Variants of a minibinder against a Thioalkalivibrio pyrophosphokinase

The target is 2-amino-4-hydroxy-6-hydroxymethyldihydropteridine pyrophosphokinase from Thioalkalivibrio.

Target sequence: MNSGYAPPLPAFVGLGSNVEPASHLRKAVDAIAGAFGAVRRSPVCVSPAAGYAGPDYWNLCVTFDTALSPEELVGWLKRLEIRLGRRPDEPRHAPKTLDADLLLLGGLVSAEPPLPHPEILTRSYVLGPLAMLAPELLLPGSKRTVGALWHEGPRTGPLEVLSPDPLREGP

Starting binder sequence: VTEEEIDALGKRIRALYGDMADNAKDEEAWERYQRQFKEAGREFNKAAKDNPNKEEFLMPPPYRKEYKAVKARRAQ

Backbone model:
């Protein structure tokens, strides 16, 4: 999404899936690259489904530049979730084909939409992939970087990096 | 509502996010700051609802010039 006249804003998006996650995450990364151009992503990470019996969750973080507003980008991500199979009537804690959450958009600090996303601060499956991608990123209002917070450890459970990369052949 | 008041609410929102970050390992403190963060956000949205530049007040002052340029390009 490069404009010849506007400086880009770096966006960071958390992607997650526990239903055919290699396929759904590949599709999500490809859709983002098609819409916004060059993307970088973290390794794919795995965590247990928190608070219920269920398949393990795969998570990763992507970054790309965009000129979209926070509201436009959140809307685009919600449409991507629907396109990849999310239904409005799903039970809470149902397996998810895709979660796509806006984590950061440049230096914006907003409560609605939430930016930076508060779960960065408390969820290993959000913080870990973000820290692997952008450890030097400063948290607004704090002297801590994302990498420093990751070193301290999040409040939730273990996170493992999948190797070899299950999404090989793309960003 | 003046732009000075809107700017002060933006500053409070950023400070509350910093408080959340500085207390991320203390669940009770983090949840308390998160509630205050959400409340401050609602106050910001009410105060700024008719201001065409409201998003700029969510950006820390050093970055507002770049952000204004991004917004101008969206409008074109």
């Amino acid at each position: 999404m490069n404009s010849g006249y506007a400086p880009p804003l770096p966006a960071f998006v958390g992607l997650g899936s526990n239903v055919e996650p290699a396929s759904h995450l590949r599709k999500a990364v490809d859709a983002i690259a098609g819409a916004f151009g060059a993307v970088r992503r973290s390794p794919v990470c795995v965590s247990p489904a928190a608070g219920y019996a269920g398949p393990d969750y795969w998570n990763l973080c992507v970054t790309f530049d965009t000129a979209l507003s926070p509201e436009e980008l959140v809307g685009w991500l919600k449409r991507l979730e629907i396109r990849l199979g999310r239904r409005p009537d799903e039970p809470r804690h149902a397996p998810k084909t895709l979660d796509a959450d806006l984590l950061l958009l440049g230096g914006l600090v907003s409560a609605e939409p939430p930016l930076p996303h508060p779960e960065i601060l408390t969820r290993s499956y959000v913080l870990g992939p973000l820290a692997m991608l952008a450890p030097e990123l400063l948290l607004p209002g704090s002297k801590r970087t994302v990498g420093a917070l990751w070193h301290e450890g999040p409040r939730t459970g273990p996170l493992e990096v999948l190797s070899p990369d299950p999404l090989r052949e793309g960003p | 509502v003046t732009e000075e008041e809107i700017d002060a609410l933006g500053k409070r929102i950023r400070a509350l996010y910093g408080d959340m970050a500085d207390n991320a390992k203390d669940e009770e403190a983090w949840e308390r700051y998160q509630r205050q963060f959400k409340e401050a956000g609602r106050e910001f949205n009410k105060a700024a609802k008719d201001n065409p530049n409201k998003e700029e007040f969510l950006m820390p002052p050093p970055y507002r010039k770049e952000y204004k340029a991004v917004k101008a390009r969206r409008a074109q």

All structures and binding effects described here are computed, and none is measured in a laboratory.

1. What does M20G, in the binder's first helix, do to the starting design? Prediction: The candidate scores far below the start, which remains the template, the design on which edits are made. Binder Met20 rests against target Pro118, whereas the glycine variant cannot be placed reliably on the target. Glycine removes a nonpolar side chain and tends to loosen helices, so either effect could be responsible.

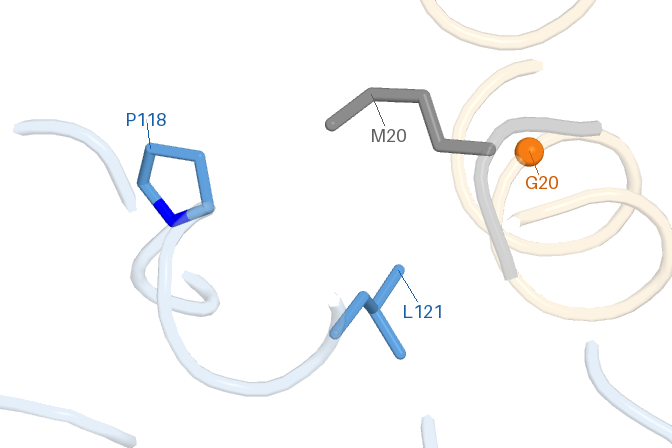
The M20G site with target Pro118 and Leu121, in a scheme that colours old side chains gray, new ones orange and target residues blue. Dashes in these pictures mark polar contacts in a single prediction; a bond that most other predictions lack is treated as absent in the text.

2. How does the binder fare with F37L/R73E, in its second and fourth helices? Prediction: Its predicted affinity falls sharply. Binder Phe37 lies against target Ser110 and Ala111, but leucine only grazes Ala111. Binder Arg73 brushes target Tyr5 and Ala6, while glutamate finds no lasting partner. Binder Met20, Ala21 and Ala24 also lose contacts. Reduced bulk at position 37 may matter, though its effect cannot be separated from the charge reversal at 73.

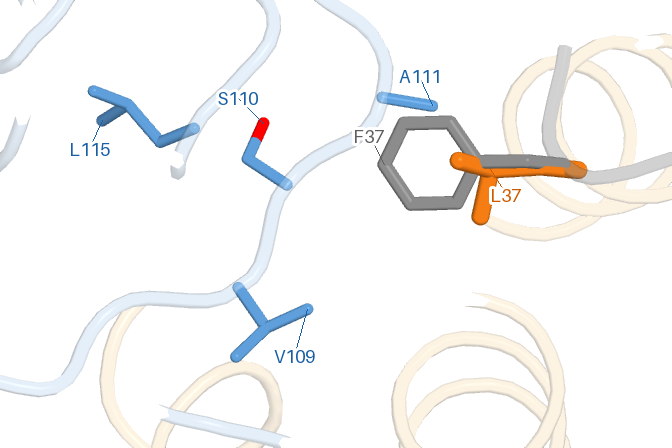
F37L beside target Val109, Ser110, Ala111 and Leu115.

3. What happens when I13K puts a lysine in the first helix? Prediction: The edit is strongly disfavored by the calculation. Binder Ile13 makes a hydrophobic contact with target Val109, and with lysine no dependable bound arrangement emerges. A charged group is probably costly to shield from water beside a valine, which offers nothing to pair with it.

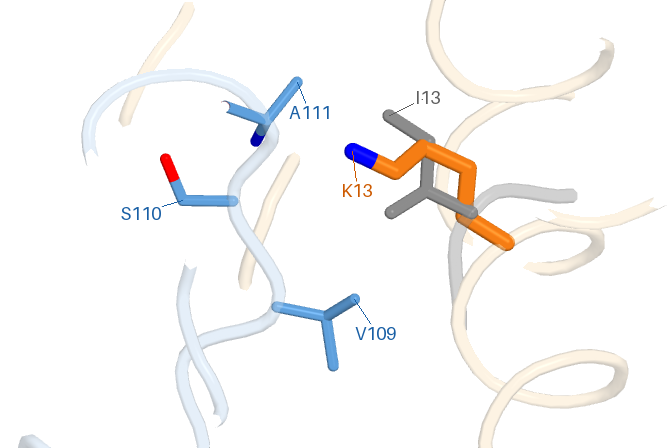
I13K near target Val109, Ser110 and Ala111.

4. What comes of Y17L, one turn farther along that helix? Prediction: There is a large decrease in predicted affinity. Binder Tyr17 spans target Val109, Pro116 and Leu121, while the leucine candidate's position on the target is uncertain. Leucine is also hydrophobic, which suggests that this patch needs something more, perhaps the reach and flat face of the ring.

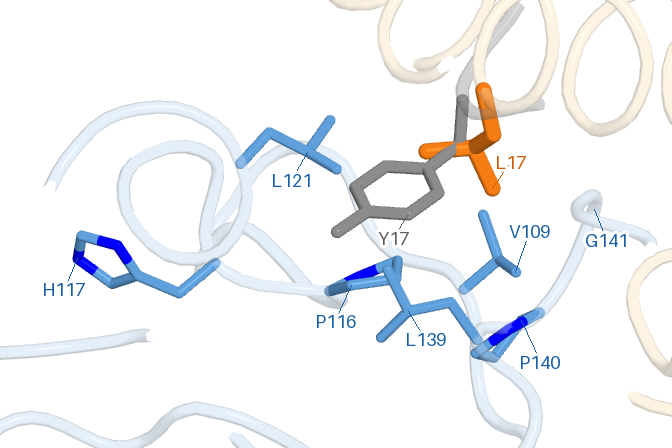
Y17L among target residues including Val109, Pro116, Leu121 and Leu139.

5. Where does A24L/E55D, changing a binder loop and the third helix, stand? Prediction: It scores far below the template. Binder Ala24 touches target Leu121 and hydrogen-bonds through its backbone to target Arg155. Binder Glu55 sits near the like charge of target Glu71, and aspartate keeps that charge. Leucine might crowd the loop, but the candidate yields no trustworthy complex, and neither edit can be singled out.

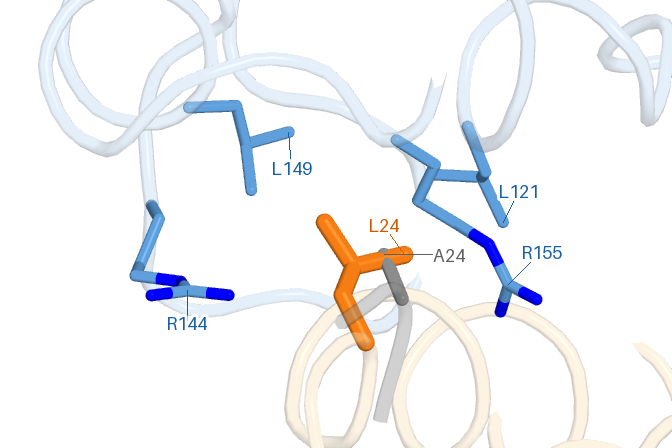
A24L with target Leu121, Arg144, Leu149 and Arg155.

6. What if I13V/W30F trims a side chain in each of the first two helices? Prediction: The predicted affinity rises, and this candidate becomes the template. Binder Val13 keeps isoleucine's contact with target Val109. Binder Trp30 meets target Pro118 and Thr122, whereas Phe30 settles against Leu121 and Thr122. Elsewhere, binder Tyr17 gains target Gly141 and binder Tyr67 loses target Leu108. The smaller, still nonpolar side chains may seat the helices more comfortably, but their separate contributions are unknown.

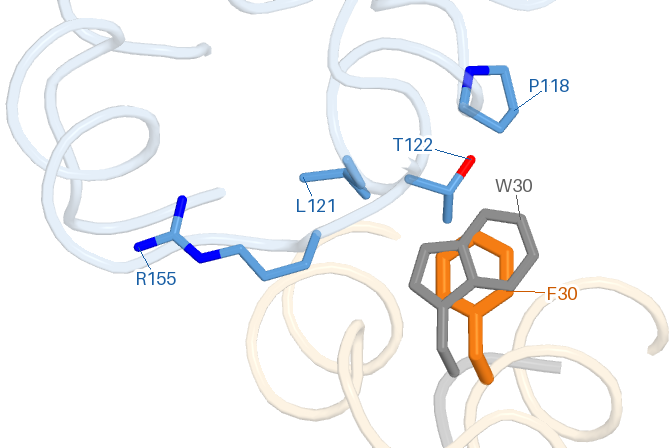
W30F next to target Pro118, Leu121, Thr122 and Arg155.

7. How does the new template respond to R14I in the first helix? Prediction: The candidate scores below it, and the edit is set aside. Both arginine and isoleucine touch target Val109, so that contact does not explain the result. Nearby, binder Val13 loses Val109, and binder Tyr17 trades target Leu139 and Gly141 for Pro140. These shifts may outweigh gains such as a hydrogen bond from binder Asp22 to target Ser142.

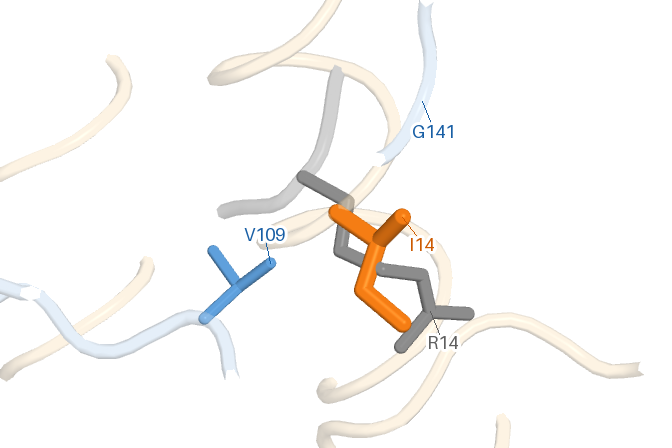
R14I alongside target Val109 and Gly141.

8. What is the effect of M59T/R73L, in the fourth helix (73) and the loop before it (59)? Prediction: The predicted affinity decreases steeply. Binder Met59 leans on target Leu108, which the shorter threonine hardly reaches. In this template, binder Arg73 lies along target Tyr5 and hydrogen-bonds to the backbone of target Ala6. A leucine side chain cannot form that bond and only skims both residues. Either loss could contribute.

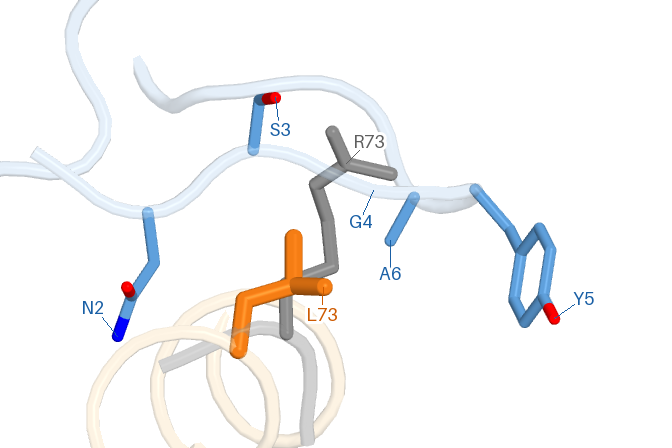
R73L by the target stretch from Asn2 to Ala6.

9. How does F30Y/L58D, in the second and third helices, compare with the template? Prediction: The pair is heavily disfavored by the calculation. Binder Tyr30 retains target Leu121 and Thr122 and adds a hydrogen bond to the backbone of Pro118. Binder Leu58 covers target Leu108, Val109 and Ser110, with a backbone-to-backbone hydrogen bond to Val109. Asp58 keeps only Leu108, and the binder shifts. Placing a charge on this largely nonpolar stretch is a plausible cause, although L58D is not tested alone.

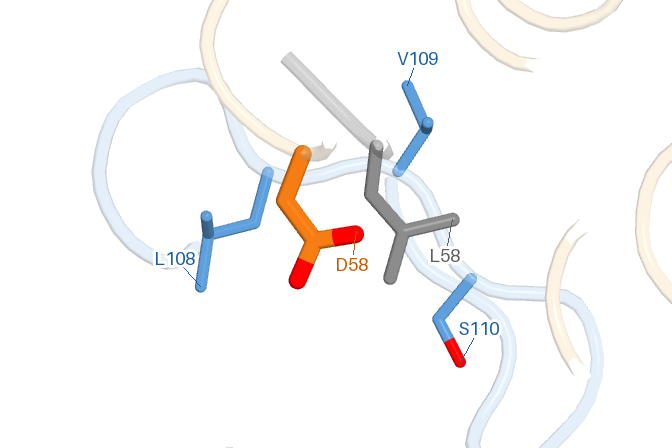
L58D at target Leu108, Val109 and Ser110.

10. What follows from M59Y/V70D, in a loop and the fourth helix after it? Prediction: The predicted affinity falls a long way. Binder Tyr59 makes only glancing contact with target Leu9 and Leu108, replacing methionine's steadier hold on Leu108. Binder Val70 nestles against target Pro8, Leu9 and Ala67, while Asp70 meets target Tyr5 in a displaced complex. A bulky ring in the loop or a charge beside nonpolar residues could each prompt that movement.

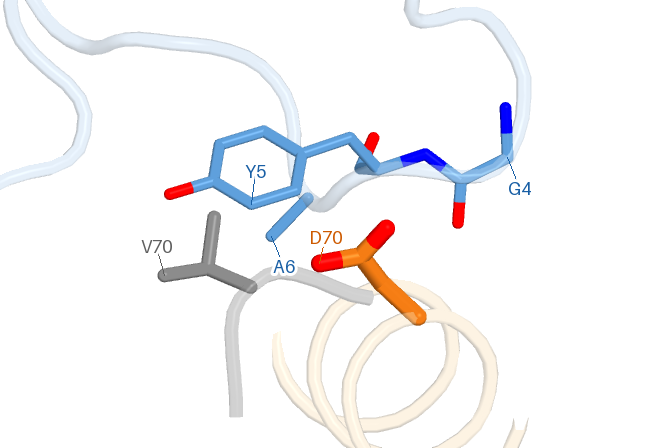
V70D with target Gly4, Tyr5 and Ala6, the old binder overlaid on the new pose.

11. What do the polar rings of M20Y/F37H do in the first two helices? Prediction: This candidate scores far below the template. Binder Tyr20 keeps methionine's contact with target Pro118, hydrogen-bonds to its backbone and reaches target Leu121. Binder His37 hydrogen-bonds to the backbone of target Ala111 but gives up phenylalanine's contact with Ser110. Meanwhile, binder Tyr17 and Gly18 lose their hold on target Gly141. The new bonds may not repay these losses and the cost of drawing polar groups out of water.

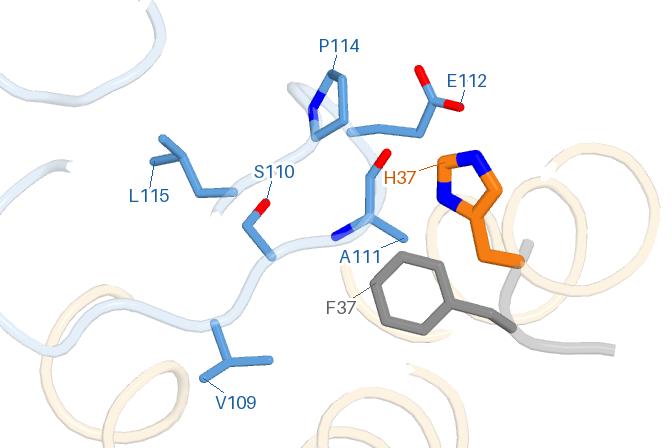
F37H amid target Ser110, Ala111, Glu112, Pro114 and Leu115.

12. What does V70A alone do in the fourth helix? Prediction: It is favored by the calculation and joins the template. Binder Ala70 touches target Pro7 in place of valine's Pro8, Leu9 and Ala67. Binder Pro60 now meets target Val109, and binder Tyr63 reaches target Pro140 and hydrogen-bonds to the backbone of Leu138. Alanine is small, uncharged and well suited to helices, and it may let this part of the binder settle into those added contacts.

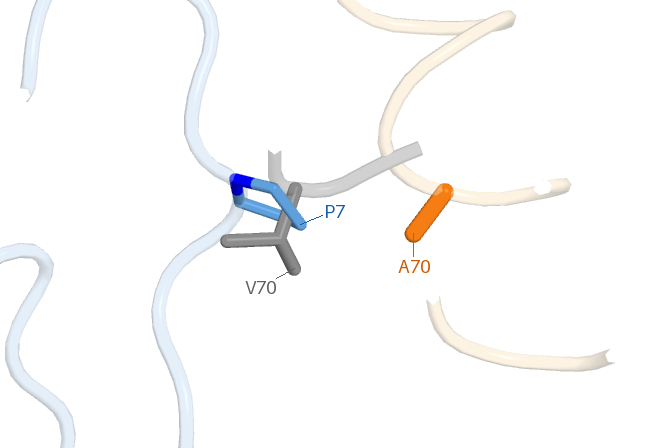
V70A with target Pro7, the old binder superimposed on the new pose.

13. What results from R14I/F37W, which pairs an earlier edit with a larger ring in the second helix? Prediction: The predicted affinity increases, and both edits are carried forward. Binder Ile14 touches target Val109, as arginine does. Binder Phe37 contacts target Val109, Ser110 and Ala111, while Trp37 leaves Val109, keeps the other two and extends to Pro114, Leu115 and Pro118. Since R14I alone scores below an earlier template, the broader ring may supply the gain, but no candidate isolates F37W.

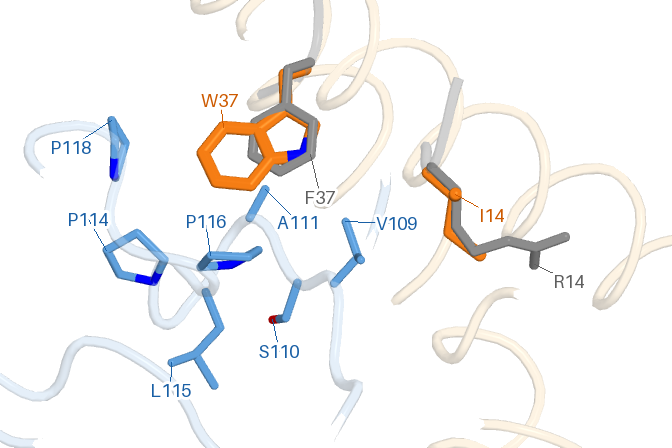
R14I/F37W with target residues including Val109, Ala111, Pro114, Leu115 and Pro118.

14. How does A24S/K25Y play out in the loop between the first two helices? Prediction: It scores about level with the template and is not adopted. Binder Ala24's contact with target Leu121 becomes faint with serine. Binder Lys25 hydrogen-bonds to the backbone of target Glu152, whereas tyrosine merely brushes that residue and others nearby. These loop contacts seem to contribute little.

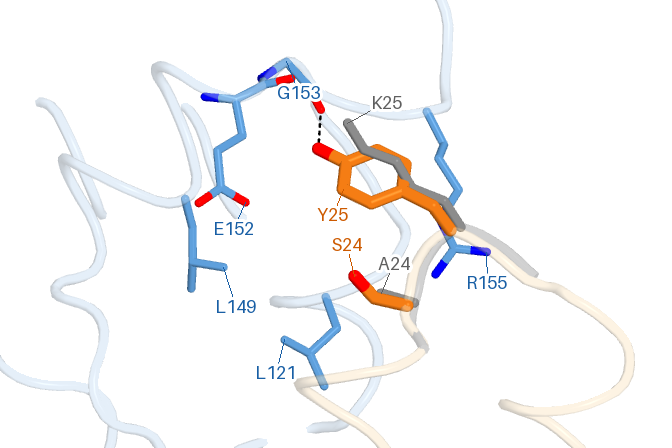
A24S/K25Y near target Leu121, Leu149, Glu152, Gly153 and Arg155.

15. What changes when Y17Q places an amide in the first helix? Prediction: The predicted affinity decreases, so the template keeps tyrosine. Binder Gln17 still reaches target Val109 and Pro116, but lacks the ring's contacts with Leu121 and Leu139. Binder Val13 also parts from Val109. Together with Y17L, this suggests that a broad aromatic side chain covers the hydrophobic patch better than a smaller one, whether polar or nonpolar.

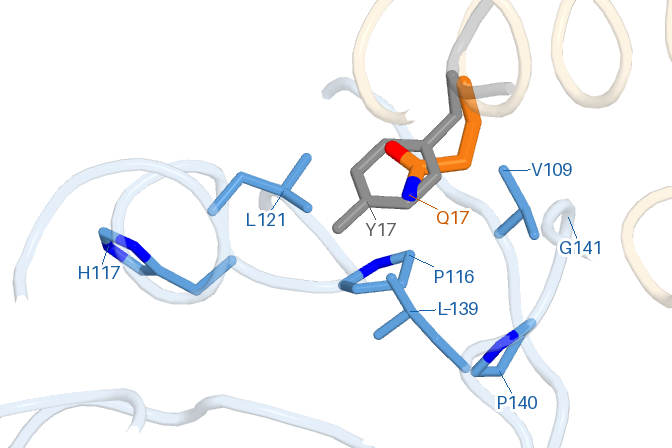
Y17Q facing target Val109, Pro116, Leu121 and Leu139.

16. What happens with K25A/R74A, which removes positive charges from the first loop and fourth helix? Prediction: The predicted affinity is essentially unchanged, and the template stays. Binder Ala25 loses lysine's hydrogen bond to target Glu152. Binder Arg74 lies against target Ala6 and Pro7 and bonds to the Ala6 backbone, while Ala74 only grazes target Tyr5. Such bonds may be worth little because water can replace them.

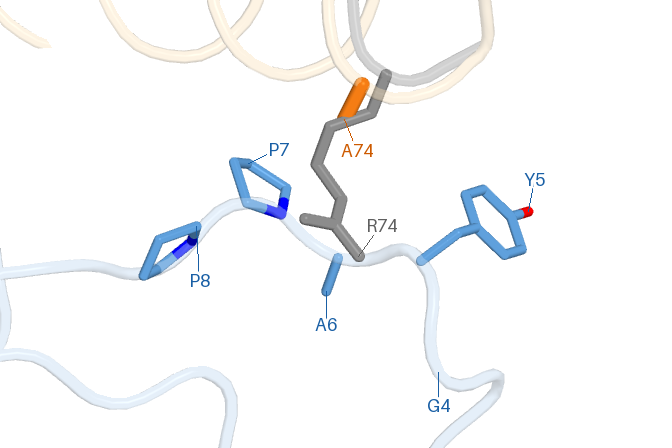
R74A beside the target stretch from Gly4 to Pro8.

The best design overall is candidate 13, which carries I13V/R14I/W30F/F37W/V70A. It scores far above the start, and its interface is predicted with confidence.

Final binder sequence: VTEEEIDALGKRVIALYGDMADNAKDEEAFERYQRQWKEAGREFNKAAKDNPNKEEFLMPPPYRKEYKAAKARRAQ

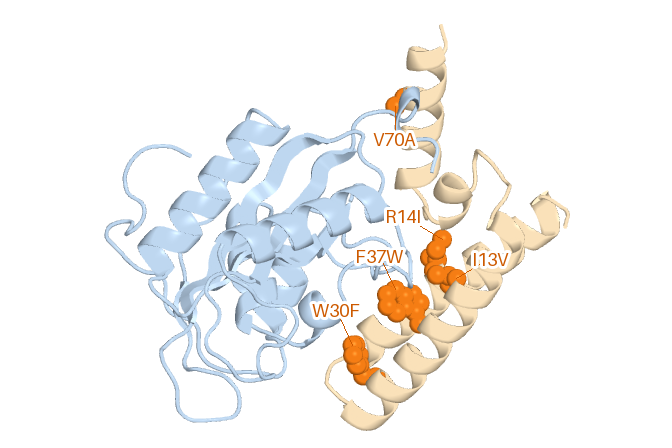
The whole final complex, with the target pale blue, the binder pale orange and side chains that differ from the start as orange spheres.

What does this target want from a binder? The predictions favor nonpolar coverage of the target from Leu108 to Thr122. On the binder, that means tyrosine at 17, tryptophan at 37 and phenylalanine at 30, supported by valine at 13 and methionine at 20. Binder Leu58 adds a backbone hydrogen bond to target Val109, and binder Met59 covers target Leu108. At binder position 70, a small alanine is preferred to valine. Binder Ile14 is favored only in company with Trp37, and the side chains of binder Lys25 and Arg74 appear dispensable.

The predictions argue against lysine at binder position 13, glycine at 20 and loss of the ring at 17. On the less direct evidence of paired edits, they also disfavor aspartate at 58 or 70, leucine or histidine at 37, leucine at 24, and threonine or tyrosine at 59. Extra hydrogen bonds do not appear to make up for disturbed hydrophobic contacts.